The target is a DoxX family protein from Actinomycetes, possibly a single domain of it.

Target sequence: MSSHTAFPTDKISIAGTGLAIVGASHFVAPQAFAPITSPLFPDNTRAWTLRNGGAETAIGMALTDRRTRPIGWFGLAAYLGFLGFRALQAQR

Starting nanobody, numbered sequentially along the chain: QVQLVESGGGSAQPGGSLRLSCAVSGSISTIDLMGWFRQAPGKQRELVARIDAFDGKINYADSVKGRFTISRDNGWNTVYLQSNSLKPEDSAVYYCNVEAFNGVFGPDYDYWGQGTQVTVSS

Predicted starting complex, target first:
């Protein structure tokens, strides 16, 4: 009778890696993100696409490593707050 | 070096039409915006129409919506303004404006033409 010991899956590390990949994708195909970026950033949309991609890459990488994860959570909260503020401005 | 040359201005009667053109020449980076501004004597320069080369969005001033149409060629070398149903209030110097990408953190390069006069008789 054999038993399996599975290593715990670090779901936050997987999500962090996914976010970093999405962030990095902004630099490969920035115009693909225009429908997402344009409503919140109608001015300088190309630059904001790249800025947001950089921020998401950095936050995703910080979440992936347990040592930097607290910084990643703070960065994510700040980033989402910023996007929420921009979304409220776009409704005016 | 970059040059913007406007053409197609002139005089029109009310209800008439003019087609403005702006040719872009020289070494220019990726274009983000092309558009038209106008300035009447004693007034501040105002946006008329603008097209975003990155997301394709077009913006018009409320005063020209439904009457003016902005367009461009496939290569972004020329931007056009089809100005229909002209009114005396549309009389101004019309300026071509092009904004070109200058990196993630810098403001775009900003280029202006010399201006072309549009006069609509009252």
């Amino acid at each position: 009778m054999s038993s399996h010991t599975a290593f715990p899956t670090d779901k936050i590390s997987i999500a962090g890696t996914g976010l970093a990949i999405v962030g990095a994708s902004h630099f490969v195909a920035p115009q693909a993100f225009a429908p997402i970026t344009s409503p919140l950033f109608p001015d300088n949309t190309r630059a904001w696409t790249l800025r947001n991609g950089g921020a998401e890459t950095a936050i995703g990488m910080a979440l992936t490593d347990r040592r930097t994860r607290p910084i990643g959570w703070f960065g994510l909260a700040a980033y989402l707050g910023f996007l929420g503020f921009r979304a409220l401005q776009a409704q005016r | 070096q970059v040059q913007l040359v406007e053409s197609g201005g002139g005089s029109a009667q009310p209800g008439g039409s003019l087609r403005l053109s702006c040719a872009v020449s020289g070494s220019i980076s990726t274009i983000d915006l092309m558009g038209w501004f106008r300035q009447a004597p004693g007034k501040q320069r105002e946006l008329v129409a603008r097209i975003d080369a990155f997301d394709g969005k077009i913006n018009y001033a409320d005063s020209v919506k439904g009457r003016f149409t902005i367009s461009r060629d496939n290569g972004w070398n020329t931007v056009y303004l089809q100005s229909n149903s002209l009114k005396p209030e549309d009389s101004a110097v019309y300026y071509c404006n092009v904004e070109a990408f200058n990196g993630v953190f810098g403001p775009d390069y900003d280029y202006w033409g010399q201006g072309t006069q549009v006069t609509v008789s009252s």

All structures here are computed, and so is every verdict on whether a swap helps binding; nothing was measured.

## Candidate 1: position 103

Problem: What does G103S do to the starting nanobody's CDR3 loop?

Solution: The modelled interface deteriorates sharply. The binder's Gly103 only grazes target Ala47, yet with serine no reliable binding pose emerges. The contacts don't explain this; the loop may need glycine's backbone freedom.

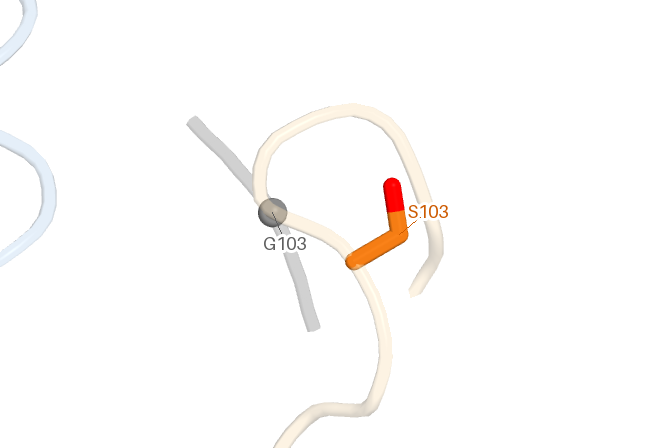
G103S laid onto the earlier pose, with no target residue near enough to draw; close-ups show old side chains gray, new ones orange and target residues blue. In every panel, a dashed line is a polar contact in that particular model; the text follows the consensus of the predictions, so the two can differ.

## Candidate 2: all three loops

Problem: How does the starting design take D32N/K57I/F101K?

Solution: The trio is predicted to be very damaging, leaving no trustworthy pose. It removes the binder's Asp32, which forms a salt bridge with target Arg46, and Phe101, which rests against target Arg46, Ala47 and Leu50. The binder's Lys57 hardly reaches target Ser38. Lost charge pairing and lost packing are both plausible causes.

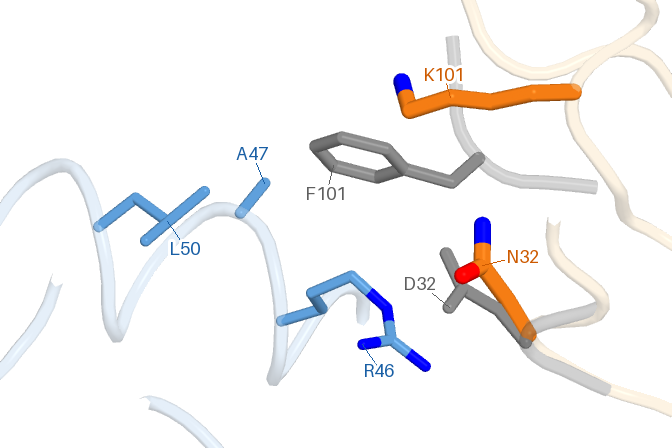
F101K and D32N laid onto the earlier pose, beside target Arg46, Ala47 and Leu50.

## Candidate 3: position 101

Problem: What happens with F101S alone?

Solution: The modelled interface deteriorates badly, again with no dependable pose. Serine is probably too small and polar to cover target Ala47, Leu50 and the hydrocarbon stem of Arg46.

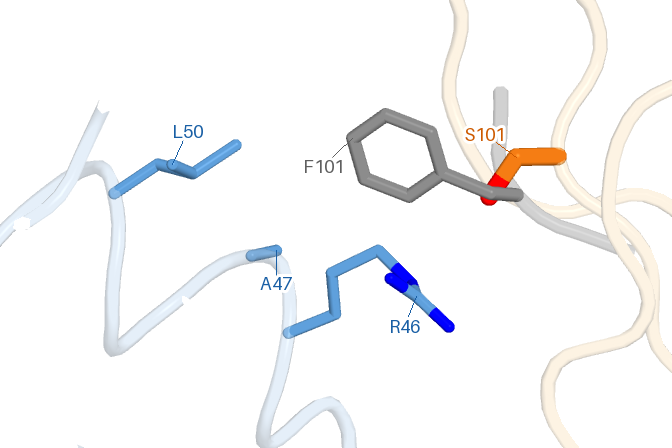
F101S laid onto the earlier pose, with target Arg46, Ala47 and Leu50.

## Candidate 4: position 104

Problem: How does V104P in CDR3 fare?

Solution: It is predicted to be advantageous, and this candidate becomes the current lead. Proline keeps valine's contact with target Leu50 and its backbone hydrogen bond to target Arg51. Packing against Arg51 passes to the binder's Phe105, while the backbone of its Ile31 gains a hydrogen bond to target Arg46. Proline's ring may hold the loop in a suitable shape.

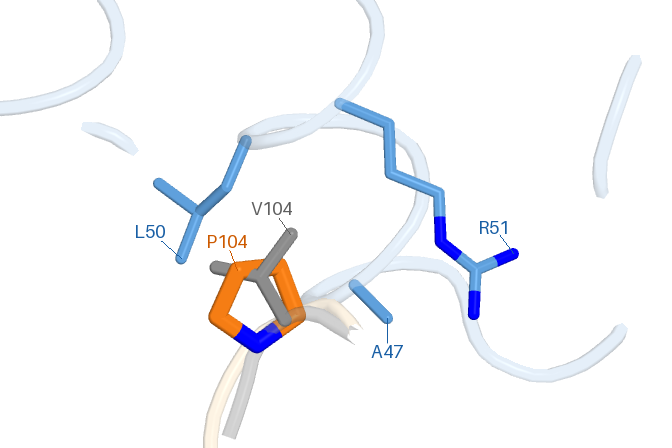
V104P with target Ala47, Leu50 and Arg51.

## Candidate 5: positions 33, 55 and 99

Problem: What does L33Y/D55N/E99K do to the current lead?

Solution: The modelled interface improves, and all three swaps carry forward. The binder's Tyr33 hydrogen-bonds to the backbone of target Asn44, where leucine had no lasting contact. Its Asn55 trades aspartate's hydrogen bond with target Ser38 for bonds to Thr45 and the Pro42 backbone, and also packs against Thr45. Position 99 makes no steady contact either way.

Elsewhere, the binder's Thr30 settles against target Arg46, and its Arg50 and Lys57 form salt bridges with target Asp43. A more positive binder may suit that acidic residue, but no single swap can claim the gain.

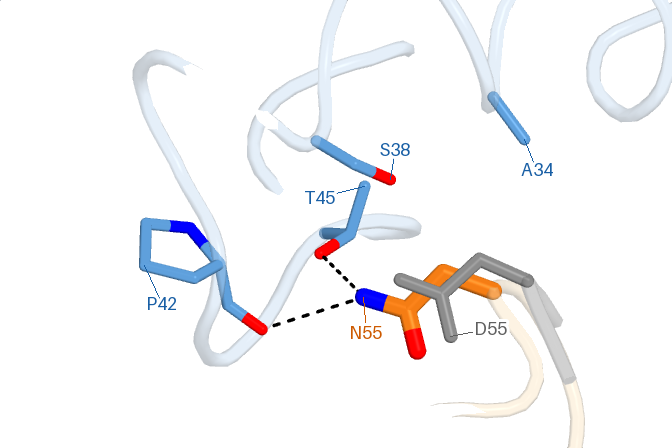
D55N with target Ala34, Ser38, Pro42 and Thr45.

## Candidate 6: position 54

Problem: What is the effect of F54M in CDR2?

Solution: The swap is predicted to be damaging. Methionine touches the same target residues as phenylalanine: Pro30, Gln31, Ala34, Thr45, Arg46 and Thr49. However, the binder's Asn55 shifts its packing from target Thr45 to Ser38, and its Lys57 loses target Asp43. A flexible chain may fill this pocket less snugly than a flat ring.

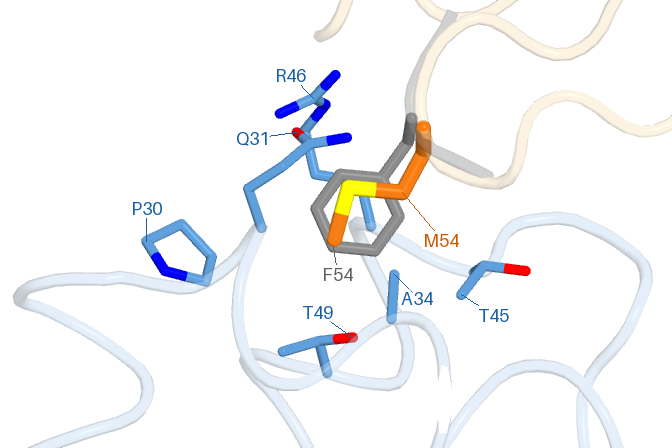
F54M among target Pro30, Gln31, Ala34, Thr45, Arg46 and Thr49.

## Candidate 7: positions 33, 53 and 54

Problem: How does the current lead respond to Y33N/A53T/F54Y?

Solution: The modelled interface deteriorates greatly, despite new hydrogen bonds. The binder's Tyr54 keeps the ring's packing and bonds to target Thr49 and the Pro30 backbone. Its Thr53 bonds to target Arg46, which alanine only brushed. But the binder's shorter Asn33 loses target Asn44, and its Ile31 loses the backbone bond to Arg46. These losses, or the cost of burying polar groups, may outweigh the gains.

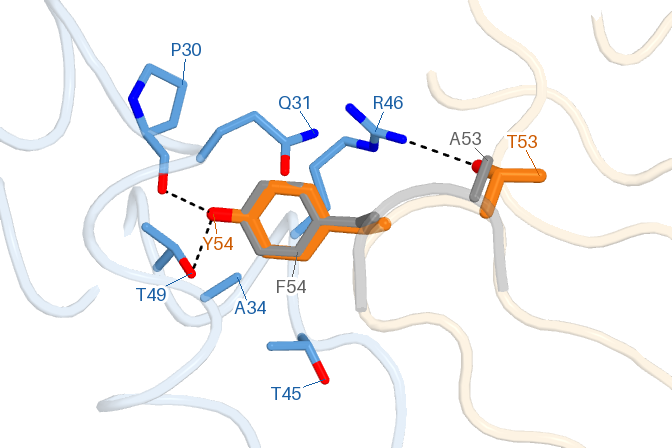
F54Y and A53T with target Pro30, Gln31, Ala34, Thr45, Arg46 and Thr49.

## Candidate 8: three CDR2 positions

Problem: What comes of F54S/N55Q/K57F?

Solution: The set is predicted to be severely damaging, with no credible pose. It strips the binder of the Phe54 ring, lengthens the hydrogen-bonding Asn55, and replaces Lys57, which lies against target Pro42 and pairs with Asp43. The ring is a likely culprit, though it is not isolated here.

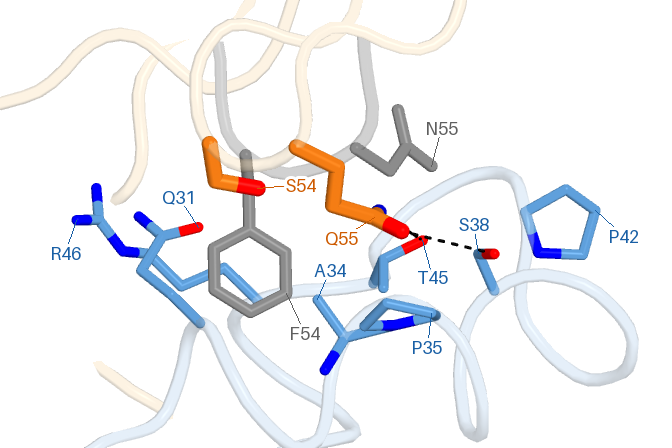
F54S and N55Q near target Gln31, Ala34, Ser38, Pro42, Thr45 and Arg46.

## Candidate 9: position 101 revisited

Problem: How does F101S behave in the current lead?

Solution: Here too the modelled interface deteriorates sharply. Serine hydrogen-bonds to target Arg46, but the ring's packing on Arg46, Ala47 and Leu50 disappears, as does the backbone bond from the binder's Ile31. A polar contact seems a poor substitute for that nonpolar cover.

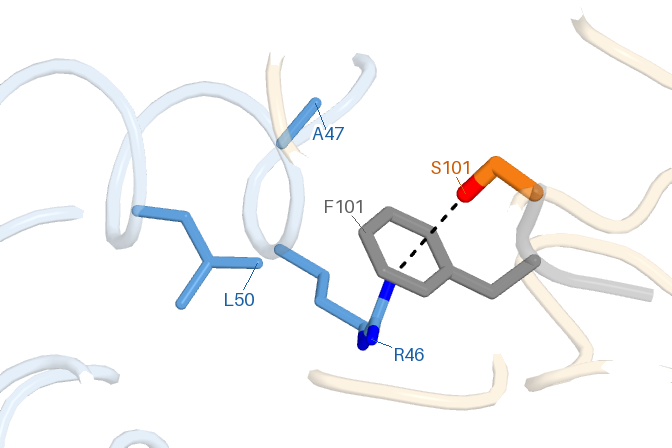
F101S beside target Arg46, Ala47 and Leu50.

## Candidate 10: position 55

Problem: What does N55A change?

Solution: It is predicted to be tolerated, with no clear gain, so the current lead keeps Asn55. Alanine still packs against target Thr45. The hydrogen bonds to target Pro42 and Thr45 go, along with the salt bridge from the binder's Lys57 to target Asp43, suggesting that these contacts add little overall.

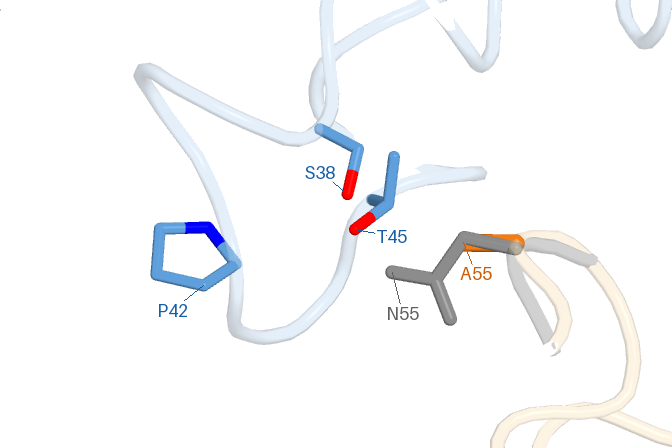
N55A with target Ser38, Pro42 and Thr45.

## Candidate 11: position 105

Problem: How does F105D in CDR3 turn out?

Solution: The modelled interface deteriorates severely. Phenylalanine lies against target Arg51, but aspartate makes no lasting contact despite its complementary charge. The binder's Pro104 loses target Leu50 and Arg51, and its Arg50 loses target Asp43, although its Tyr33 gains a hydrogen bond to target Asn44. The ring probably helps seat the whole loop.

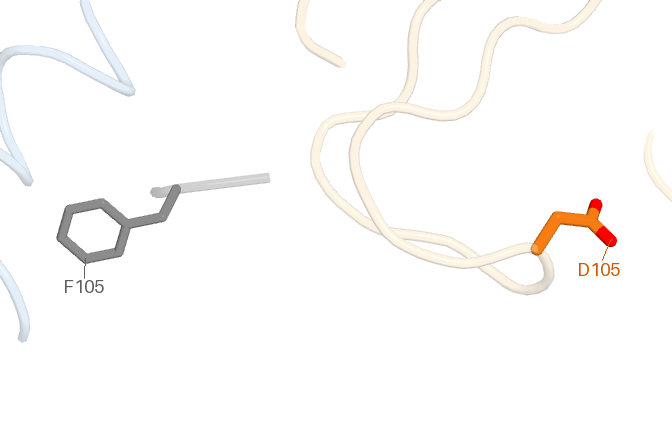
F105D with the old binder laid onto the new pose and no target residue close enough to draw.

## Candidate 12: positions 31, 32 and 54

Problem: What follows from I31E/D32W/F54A?

Solution: The combination is predicted to be highly damaging, and no convincing pose remains. The binder's Ile31 and Asp32 both hold target Arg46, by a backbone hydrogen bond and a salt bridge. Tryptophan cannot pair with that charge, and alanine would leave the pocket around the binder's Phe54 largely empty. Any of the swaps could contribute.

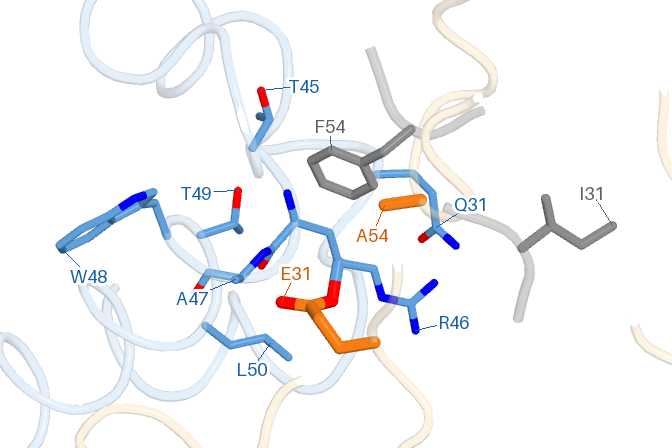
F54A and I31E near target Gln31 and the stretch from Thr45 to Leu50.

## Candidate 13: positions 31, 101 and 104

Problem: How does I31E/F101N/P104Y compare with the current lead?

Solution: The modelled interface deteriorates drastically, without a reliable pose. The binder loses both residues that cover target Leu50, Phe101 and Pro104, and gains a charge at position 31, whose backbone bonds to target Arg46. Given the F101S results, the missing ring may be explanation enough.

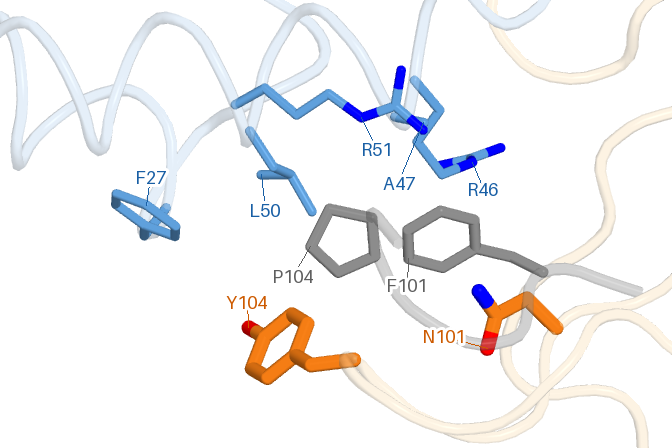
P104Y and F101N laid onto the earlier pose, with target Phe27, Arg46, Ala47, Leu50 and Arg51.

## Candidate 14: position 33

Problem: What is the outcome of Y33F in CDR1?

Solution: Removing the hydroxyl is predicted to be damaging. Phenylalanine cannot hydrogen-bond to the backbone of target Asn44 and only skims that residue. The binder's Arg50 also loses its salt bridge to target Asp43, so the hydroxyl seems to steady the grip on this target loop.

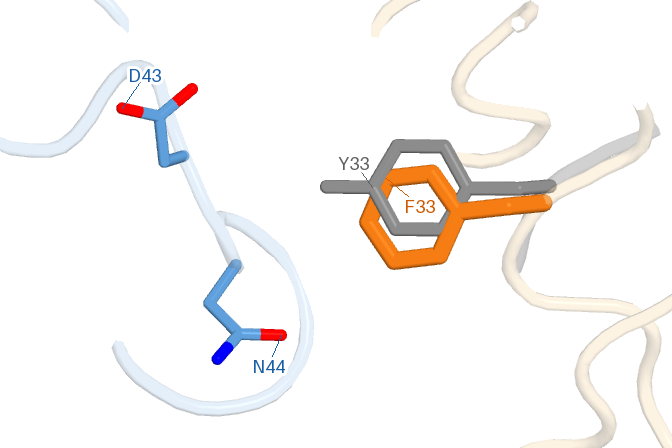
Y33F beside target Asp43 and Asn44.

## Candidate 15: position 54 revisited

Problem: How does F54N fare on its own?

Solution: The modelled interface deteriorates steeply, and no pose is trustworthy. Small, polar asparagine probably cannot fill the target pocket between Pro30 and Thr49. Methionine's milder setback also points to a need for nonpolar bulk.

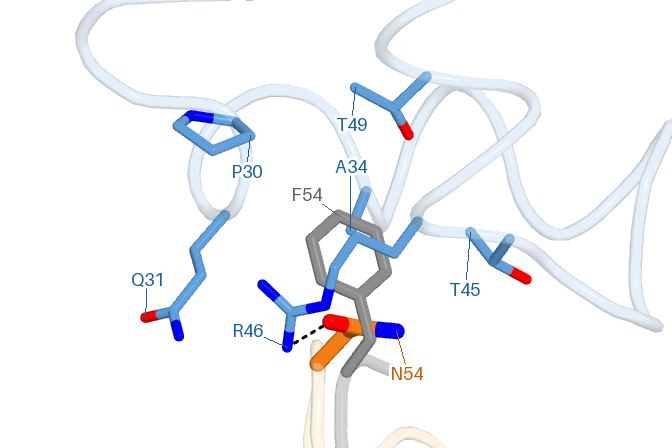
F54N with target Pro30, Gln31, Ala34, Thr45, Arg46 and Thr49.

## Candidate 16: position 105 revisited

Problem: What about F105W?

Solution: It is predicted to be tolerated, about level with the current lead, and is not kept. Tryptophan lies against target Arg51 as phenylalanine does, suggesting that either aromatic face suits arginine.

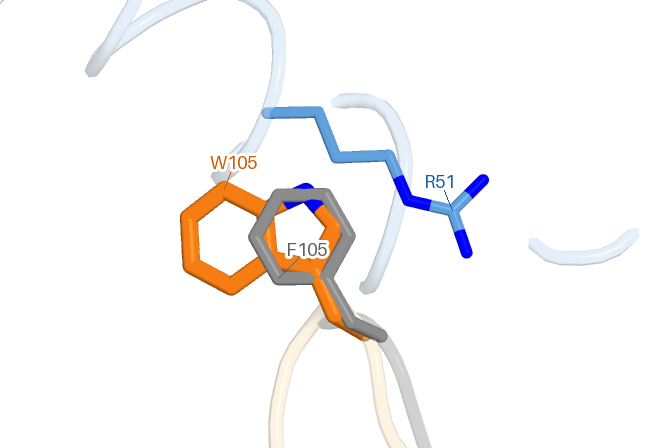
F105W against target Arg51.

## What this target wants

The best design overall is candidate 5, carrying L33Y/D55N/E99K/V104P. Its modelled interface is far better than the starting one, though predicted with only moderate confidence.

Final sequence: QVQLVESGGGSAQPGGSLRLSCAVSGSISTIDYMGWFRQAPGKQRELVARIDAFNGKINYADSVKGRFTISRDNGWNTVYLQSNSLKPEDSAVYYCNVKAFNGPFGPDYDYWGQGTQVTVSS

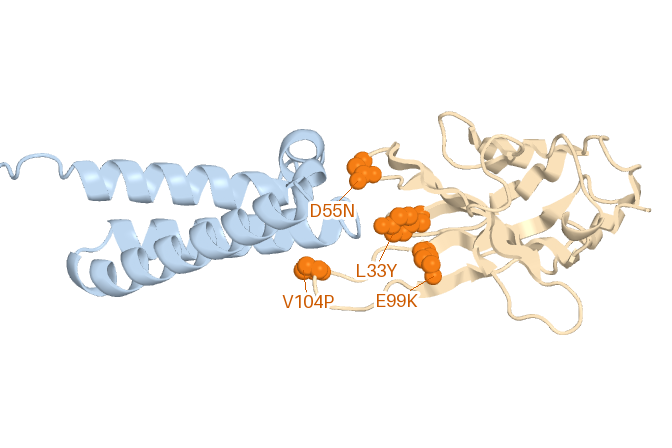
The final complex, with the target pale blue, the binder pale orange and side chains changed from the start as orange spheres.

The predictions favor three aromatic anchors on the binder. Phe54 fills the pocket between target Pro30 and Thr49, Phe101 covers target Arg46, Ala47 and Leu50, and phenylalanine or tryptophan at 105 lies against target Arg51. Between the last two, the binder does best with glycine at 103 and proline at 104.

Among polar contacts, they favor the binder's Tyr33, whose hydroxyl reaches the backbone of target Asn44. Its Asp32 pairs with target Arg46 and its Arg50 with target Asp43, though neither was tested alone. Binder position 55 accepts asparagine or alanine.

Above all, the predictions argue against replacing an anchor ring with a small polar or charged side chain, even where a hydrogen bond or salt bridge looks within reach.